User: The target is a DUF4240 domain-containing protein from Actinomycetes, possibly just one domain of it, and the binder is a 69-residue minibinder.

Target sequence: MSMWLNLAKIDGELLESVRAKPDLIGAIFSEDGQAPAGLPSETDMFGYDYQAFSVIAEARAEAEHEGEGWRTCYPWFAAAIGETGENDIEEYEFGYGPAFVLDPAQVAAIAKGLMAEGWGFGATRQSPGSGAYEGFEDLGPFYAAAARDGKAVVGGVS

Starting binder: MTLIQKIELYQKMQRDFADYVLLFKASVEDGDSKETQMDFLNFTKRYRQEMDELFAEIVEHAKEEIANN

Predicted starting complex, target first:
């Protein structure tokens, strides 16, 4: 059984459309290539094994913070992967819980928080890029690029 | 990794580094604490060191490819 974290960078107009019509989330994350024009491309997407993230985060917390849970140690990481429960779109079930959205201000704050927590460092030499965000080391870069472009994020676990 | 894969990774790291520098600049402009600004600066320094090391690996790999032709 595999749980997969999915994130997409979206502009503010699409965020408002998603809030008004949550079913659009399905179109954003369609795998069969039938997404309508104007939706994010593959280079706007992030994907990674959700359980692997938890294992990595717990190991880091254990090494650096002795007995504190990773959600306490790494609040910005928790926000980045939708673990805070805030901003859930209850009307859209992603598979392992509701979808969530983050507006551009939240994205910018998370990007800085991930950088401060060190989530974009130490693994880049092991994961050569194809242009898509496909490794745990890509979480920081994904949010940094979204912040640069003033984007929002929509995500969920499938 | 192949030489082309190393080059592609370096190019990705250059783009990501530029974004991290922008986040550091935003931290300064936003008036974040000196401690926070220093954390971001140290992060960018470590990232640049990794990029420089990869660049050195690319150069050595390219020399080996040339010598074997």

What site does the binder occupy?

Reply: It covers two helical stretches of the target, one bearing A111, K112, M115 and A116, the other D138, P141, A144 and R148, along with a loop carrying F121 and R125. Two binder helices face this surface. All structures and outcomes here are computed predictions, not laboratory measurements. Each variant is compared with the baseline, the best design up to that point.

User: What does D30F do?

Reply: D30, on the binder's first helix, forms a salt bridge with target K112. The variant ranks worse and is set aside. It has no reliably placed structure, but a phenyl ring cannot pair with lysine's charge as a carboxylate does, which may explain the loss.

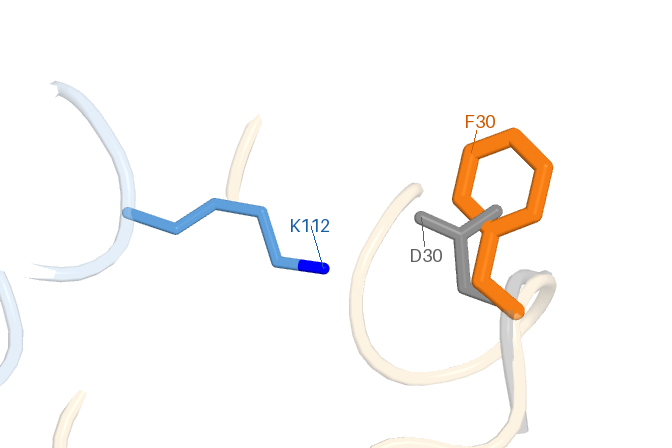
D30F overlaid on the baseline pose near target K112, with the old side chain gray, the new one orange and target residues blue. Throughout, dashed lines are the polar contacts of just the one model drawn; the text follows the consensus of the predictions, so the two can differ.

User: And M13E?

Reply: M13, also on the first helix, rests against target T124. The replacement is predicted to be tolerated, ranking about level, and is not kept. The glutamate only grazes target A123, T124 and R125, and binder Y20 loses contact with target P141. The methionine's packing probably contributes little.

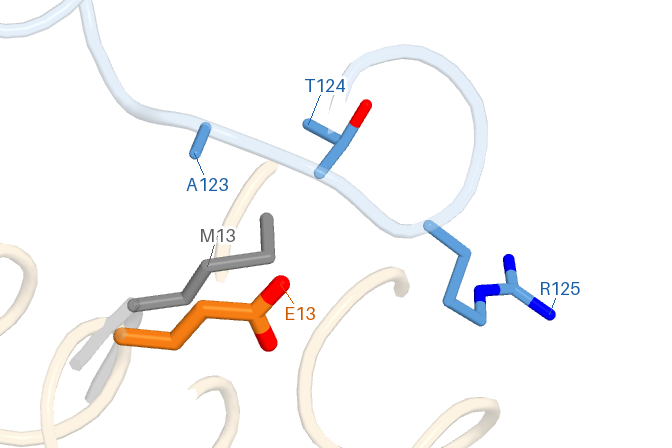
M13E beside target A123, T124 and R125.

User: How does Q5M+S27R fare?

Reply: In the first helix, Q5 lightly brushes target P128, and S27 does the same to target K112. The pair is inferior by the score, so the baseline stands. The binder's position is uncertain. An arginine near K112 might be repelled, but neither replacement can be blamed individually.

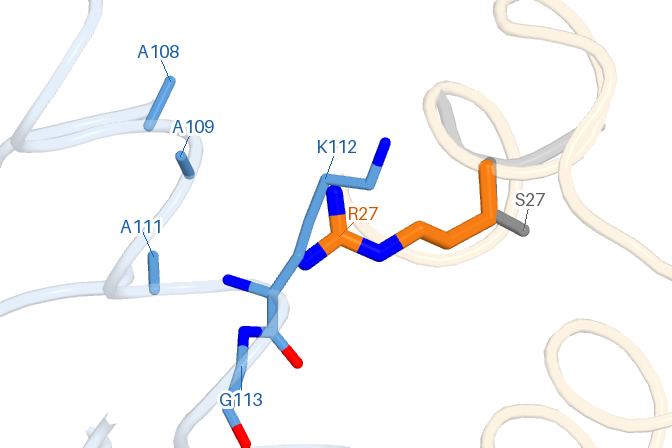
S27R superimposed on the baseline pose, with target A108, A111 and K112.

User: What about L23R?

Reply: L23, on the first helix, sits against target A111, M115 and A144. The replacement is predicted to be damaging and is dropped. No dependable arrangement emerges, though a long, charged side chain would plausibly suit this nonpolar patch poorly.

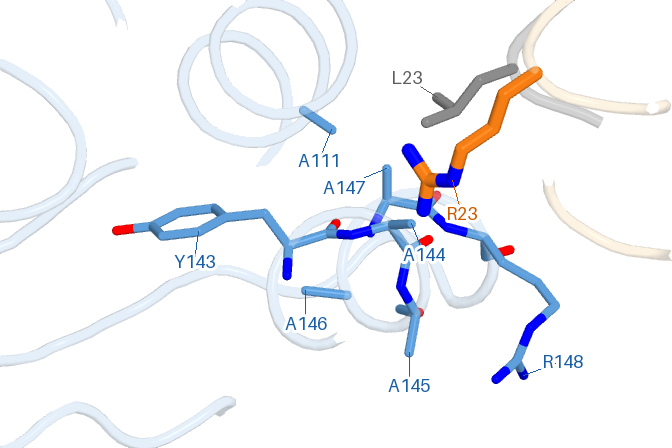
L23R laid over the baseline pose near target A111, A144, A147 and R148.

User: What happens with Y20L+S27W?

Reply: Binder Y20 lies against target M115 and P141, while S27 just reaches target K112. This variant ranks worse, leaving the starting design in place. Its contacts cannot be read with confidence. Losing the aromatic ring, adding a bulky tryptophan, or both could be responsible.

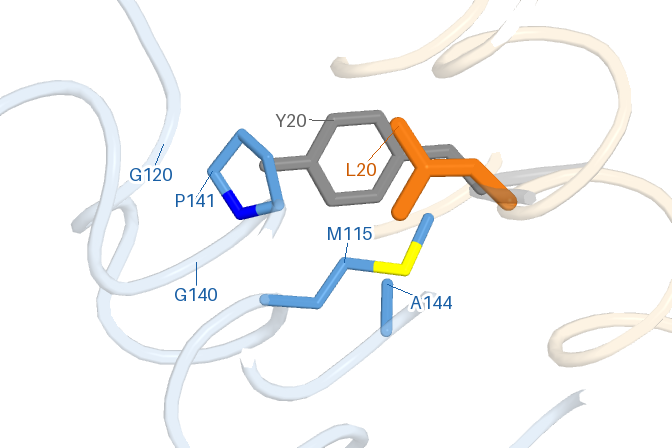
Y20L overlaid on the baseline pose among target M115, G140, P141 and A144.

User: And T36F?

Reply: T36, on the binder's second helix, has no consistent contact with the target. The modelled interface improves greatly, and T36F enters the baseline. The new ring lies against target K112, G113 and A116. Glycine and alanine leave a helix surface open, and lysine offers a hydrocarbon stem, so the ring probably covers a patch that threonine cannot reach.

Elsewhere, binder Y20 gains target A144, D39 gains A116, and E50 forms a salt bridge with R125. Binder L9, L23 and F40 lose target P128, M115 and A116, respectively.

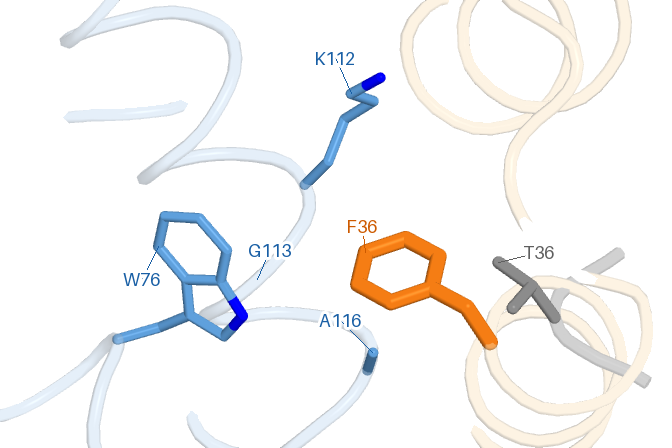
T36F with target W76, K112, G113 and A116.

User: What does F40G do?

Reply: F40, one turn along the second helix, now contacts target K112 and M115. The variant ranks better and becomes the baseline. Glycine only skims target M115 and A116, while binder L23 regains M115, and binder E53 and E57 lose their contacts with target R125. Glycine usually destabilizes a helix, but removing a large ring next to F36 may relieve crowding and let the binder settle.

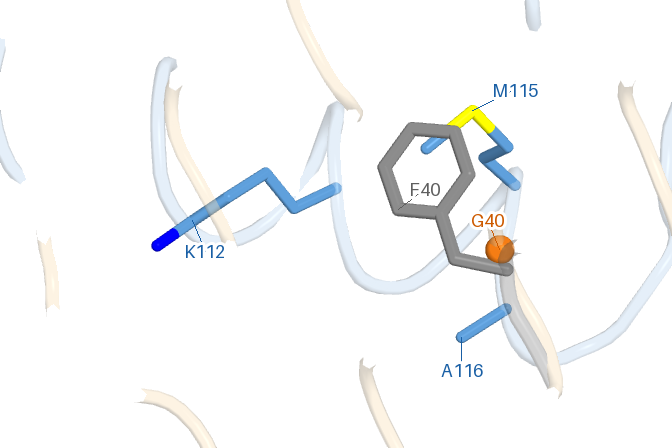
F40G facing target K112, M115 and A116.

User: How about D19W?

Reply: D19, on the first helix, rests against target R148 and makes a salt bridge with it. The replacement is predicted to weaken binding greatly and is not adopted. Tryptophan touches target A144, A145 and R148, but the charge pairing is gone. Broader contact apparently fails to make up for it.

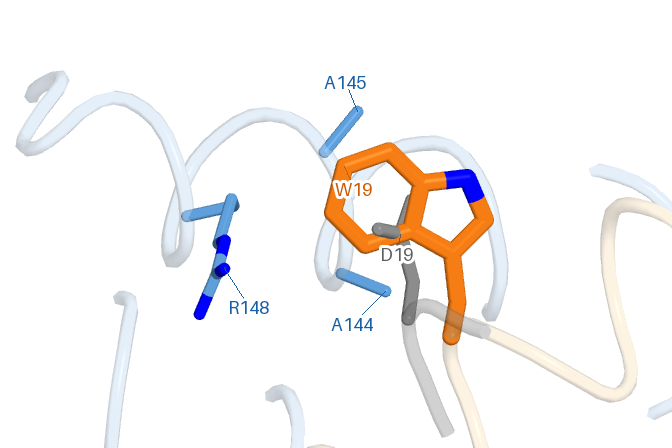
D19W next to target A144, A145 and R148.

User: And L23F?

Reply: Binder L23 now nestles among target A111, K112, M115 and A144. The variant ranks far worse, so leucine stays. The prediction settles on no trustworthy pose; a rigid ring is likely too large for this space, despite being nonpolar.

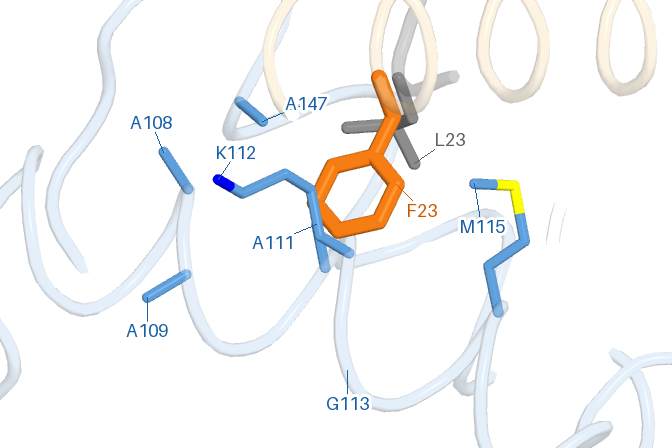
L23F superimposed on the baseline pose near target A111, K112, M115 and A147.

User: What comes of L23V+D39K?

Reply: L23 has those same partners, and D39, on the second helix, touches target A116. The pair is predicted to be advantageous, and both replacements join the baseline. Each new residue keeps its predecessor's partners, while binder Y20, L22 and S27 gain contacts with target G140, R148 and K112, respectively. The smaller valine may let the first helix approach more closely, but its share cannot be separated from that of the charge reversal.

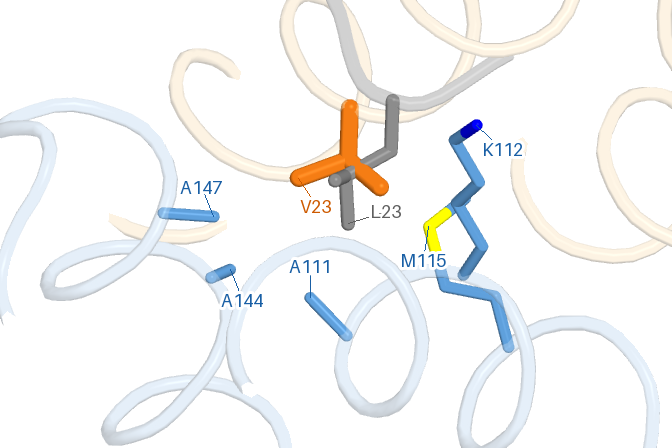
L23V among target A111, K112, M115, A144 and A147.

User: What about D32N?

Reply: D32, in the loop between the binder's helices, forms a salt bridge with target K112. The modelled interface deteriorates, and aspartate is retained. Asparagine holds no lasting target contact, although binder L9 picks up target A123 and T124. Because the two side chains are similar in size, the lost charge is the likely cause.

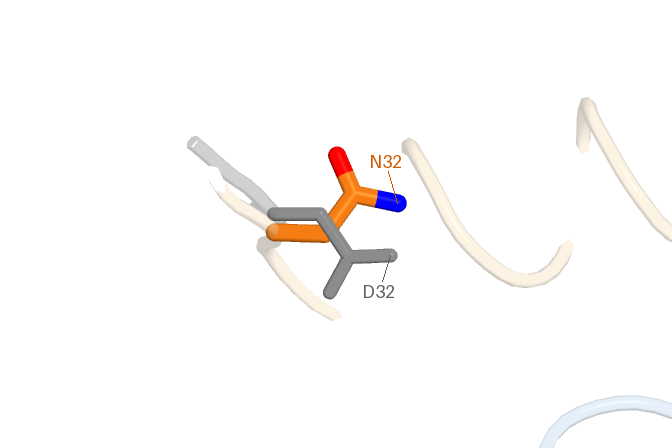
D32N with the baseline binder laid onto the variant's pose and no target residue near enough to draw.

User: How does Y20I+K39R do?

Reply: Binder Y20 spans target M115, G140, P141 and A144, and K39 touches target A116. The pair is far inferior by the score and is discarded. Arginine still meets A116, whereas isoleucine makes only glancing contact with M115 and A144. That points toward the missing ring, though the variant does not isolate it.

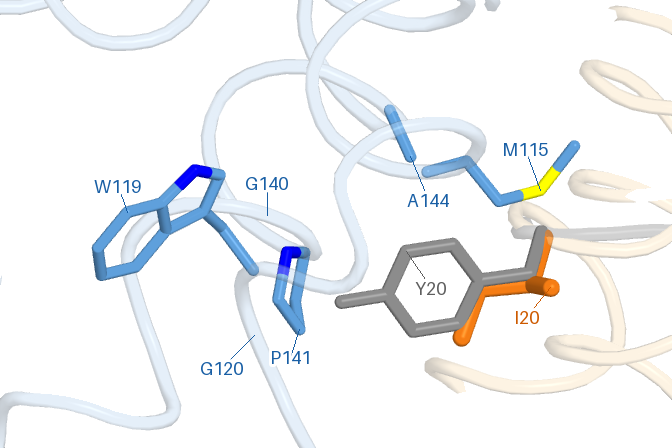
Y20I with target M115, W119, G140, P141 and A144.

User: And A26D?

Reply: A26, on the first helix, is at the edge of contact with target K112. The ranking is essentially unchanged, and the baseline keeps alanine. The aspartate finds no regular partner, while binder F43 gains target G120. An acid near a lysine evidently does not guarantee a salt bridge.

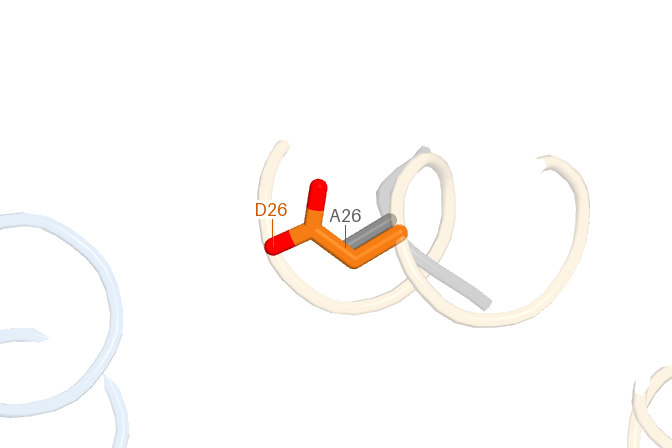
A26D, with no target residue close enough to show.

User: What happens with D19H+F36Y?

Reply: Binder D19 touches target A144 and pairs with R148, while F36 covers target K112, G113 and A116. The combination is predicted to be severely damaging, and neither replacement is kept. There is no reliable pose to inspect. Histidine would give up the negative charge, and tyrosine might bury an unpaired hydroxyl, so either or both could matter.

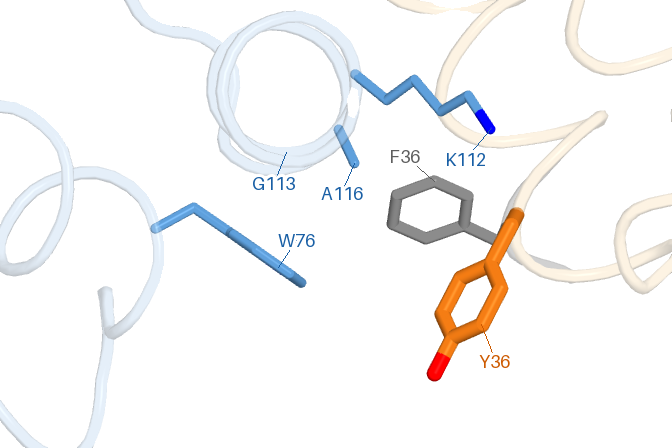
F36Y overlaid on the baseline pose beside target W76, K112, G113 and A116.

User: What does Y20F do?

Reply: Binder Y20 lies across target M115, G140, P141 and A144. The replacement is predicted to be tolerated, with no clear gain, so tyrosine remains. Phenylalanine keeps all those partners, suggesting that the ring does the work and the hydroxyl is dispensable.

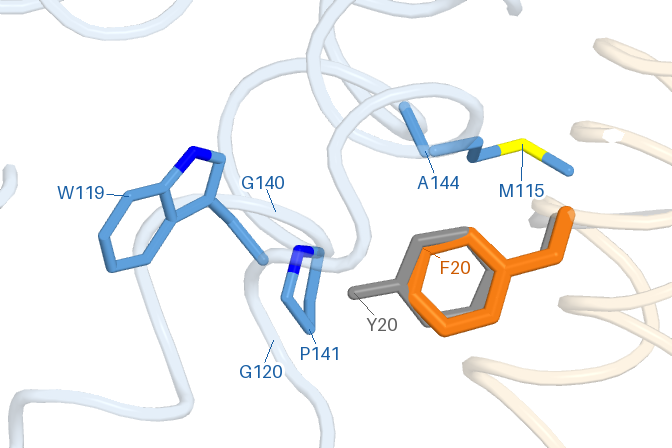
Y20F near target M115, G140, P141 and A144.

User: And V23F?

Reply: Binder V23 fits among target A111, K112, M115 and A144. The variant ranks far worse, and valine stays. As with L23F, the binder cannot be placed with confidence, which again suggests too little room for a ring.

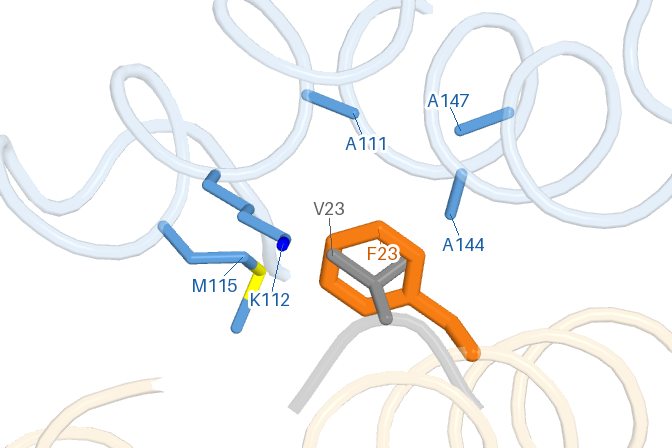
V23F laid over the baseline pose among target A111, K112, M115 and A144.

User: Which design ranks best overall?

Reply: The one carrying L23V+T36F+D39K+F40G, which ranks far better than the start and has a confidently predicted interface.

Its sequence is: MTLIQKIELYQKMQRDFADYVLVFKASVEDGDSKEFQMKGLNFTKRYRQEMDELFAEIVEHAKEEIANN

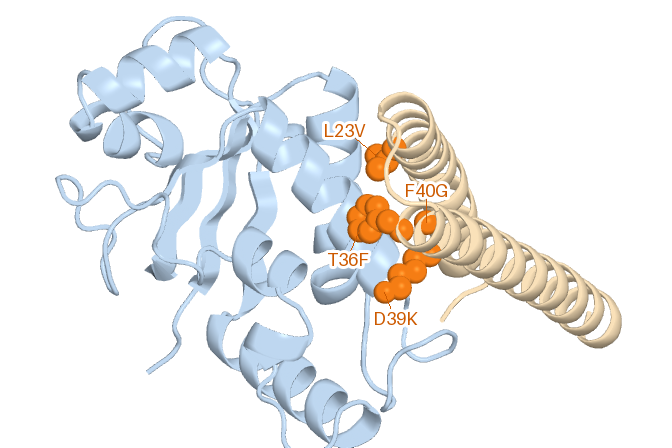
The whole final complex, with the target pale blue, the binder pale orange and side chains that differ from the start as orange spheres.

User: What does this target want from a binder?

Reply: The predictions favor a nonpolar center with carefully matched side-chain sizes. Phenylalanine at binder position 36, over target K112, G113 and A116, gives the clearest gain. Position 20 appears to need an aromatic ring, tyrosine or phenylalanine, across target M115 and P141. Position 23 suits an aliphatic residue, with valine ranking best in the company of K39. With F36 present, glycine is preferred to phenylalanine at 40.

Around that center, the predictions favor acids facing the target's positive charges: binder D19 for R148, and D30 and D32 for K112. Binder K12 also pairs with target D138 and E50 with target R125, while binder F43, R46, Y47 and E50 gather around target F121, though no variant tests those positions. Positions 13 and 26 accept an acid without evident benefit.

The predictions argue against arginine or phenylalanine at 23, against giving up the acids at 19, 30 and 32, and, less certainly, against trading the ring at 20 for a branched aliphatic side chain.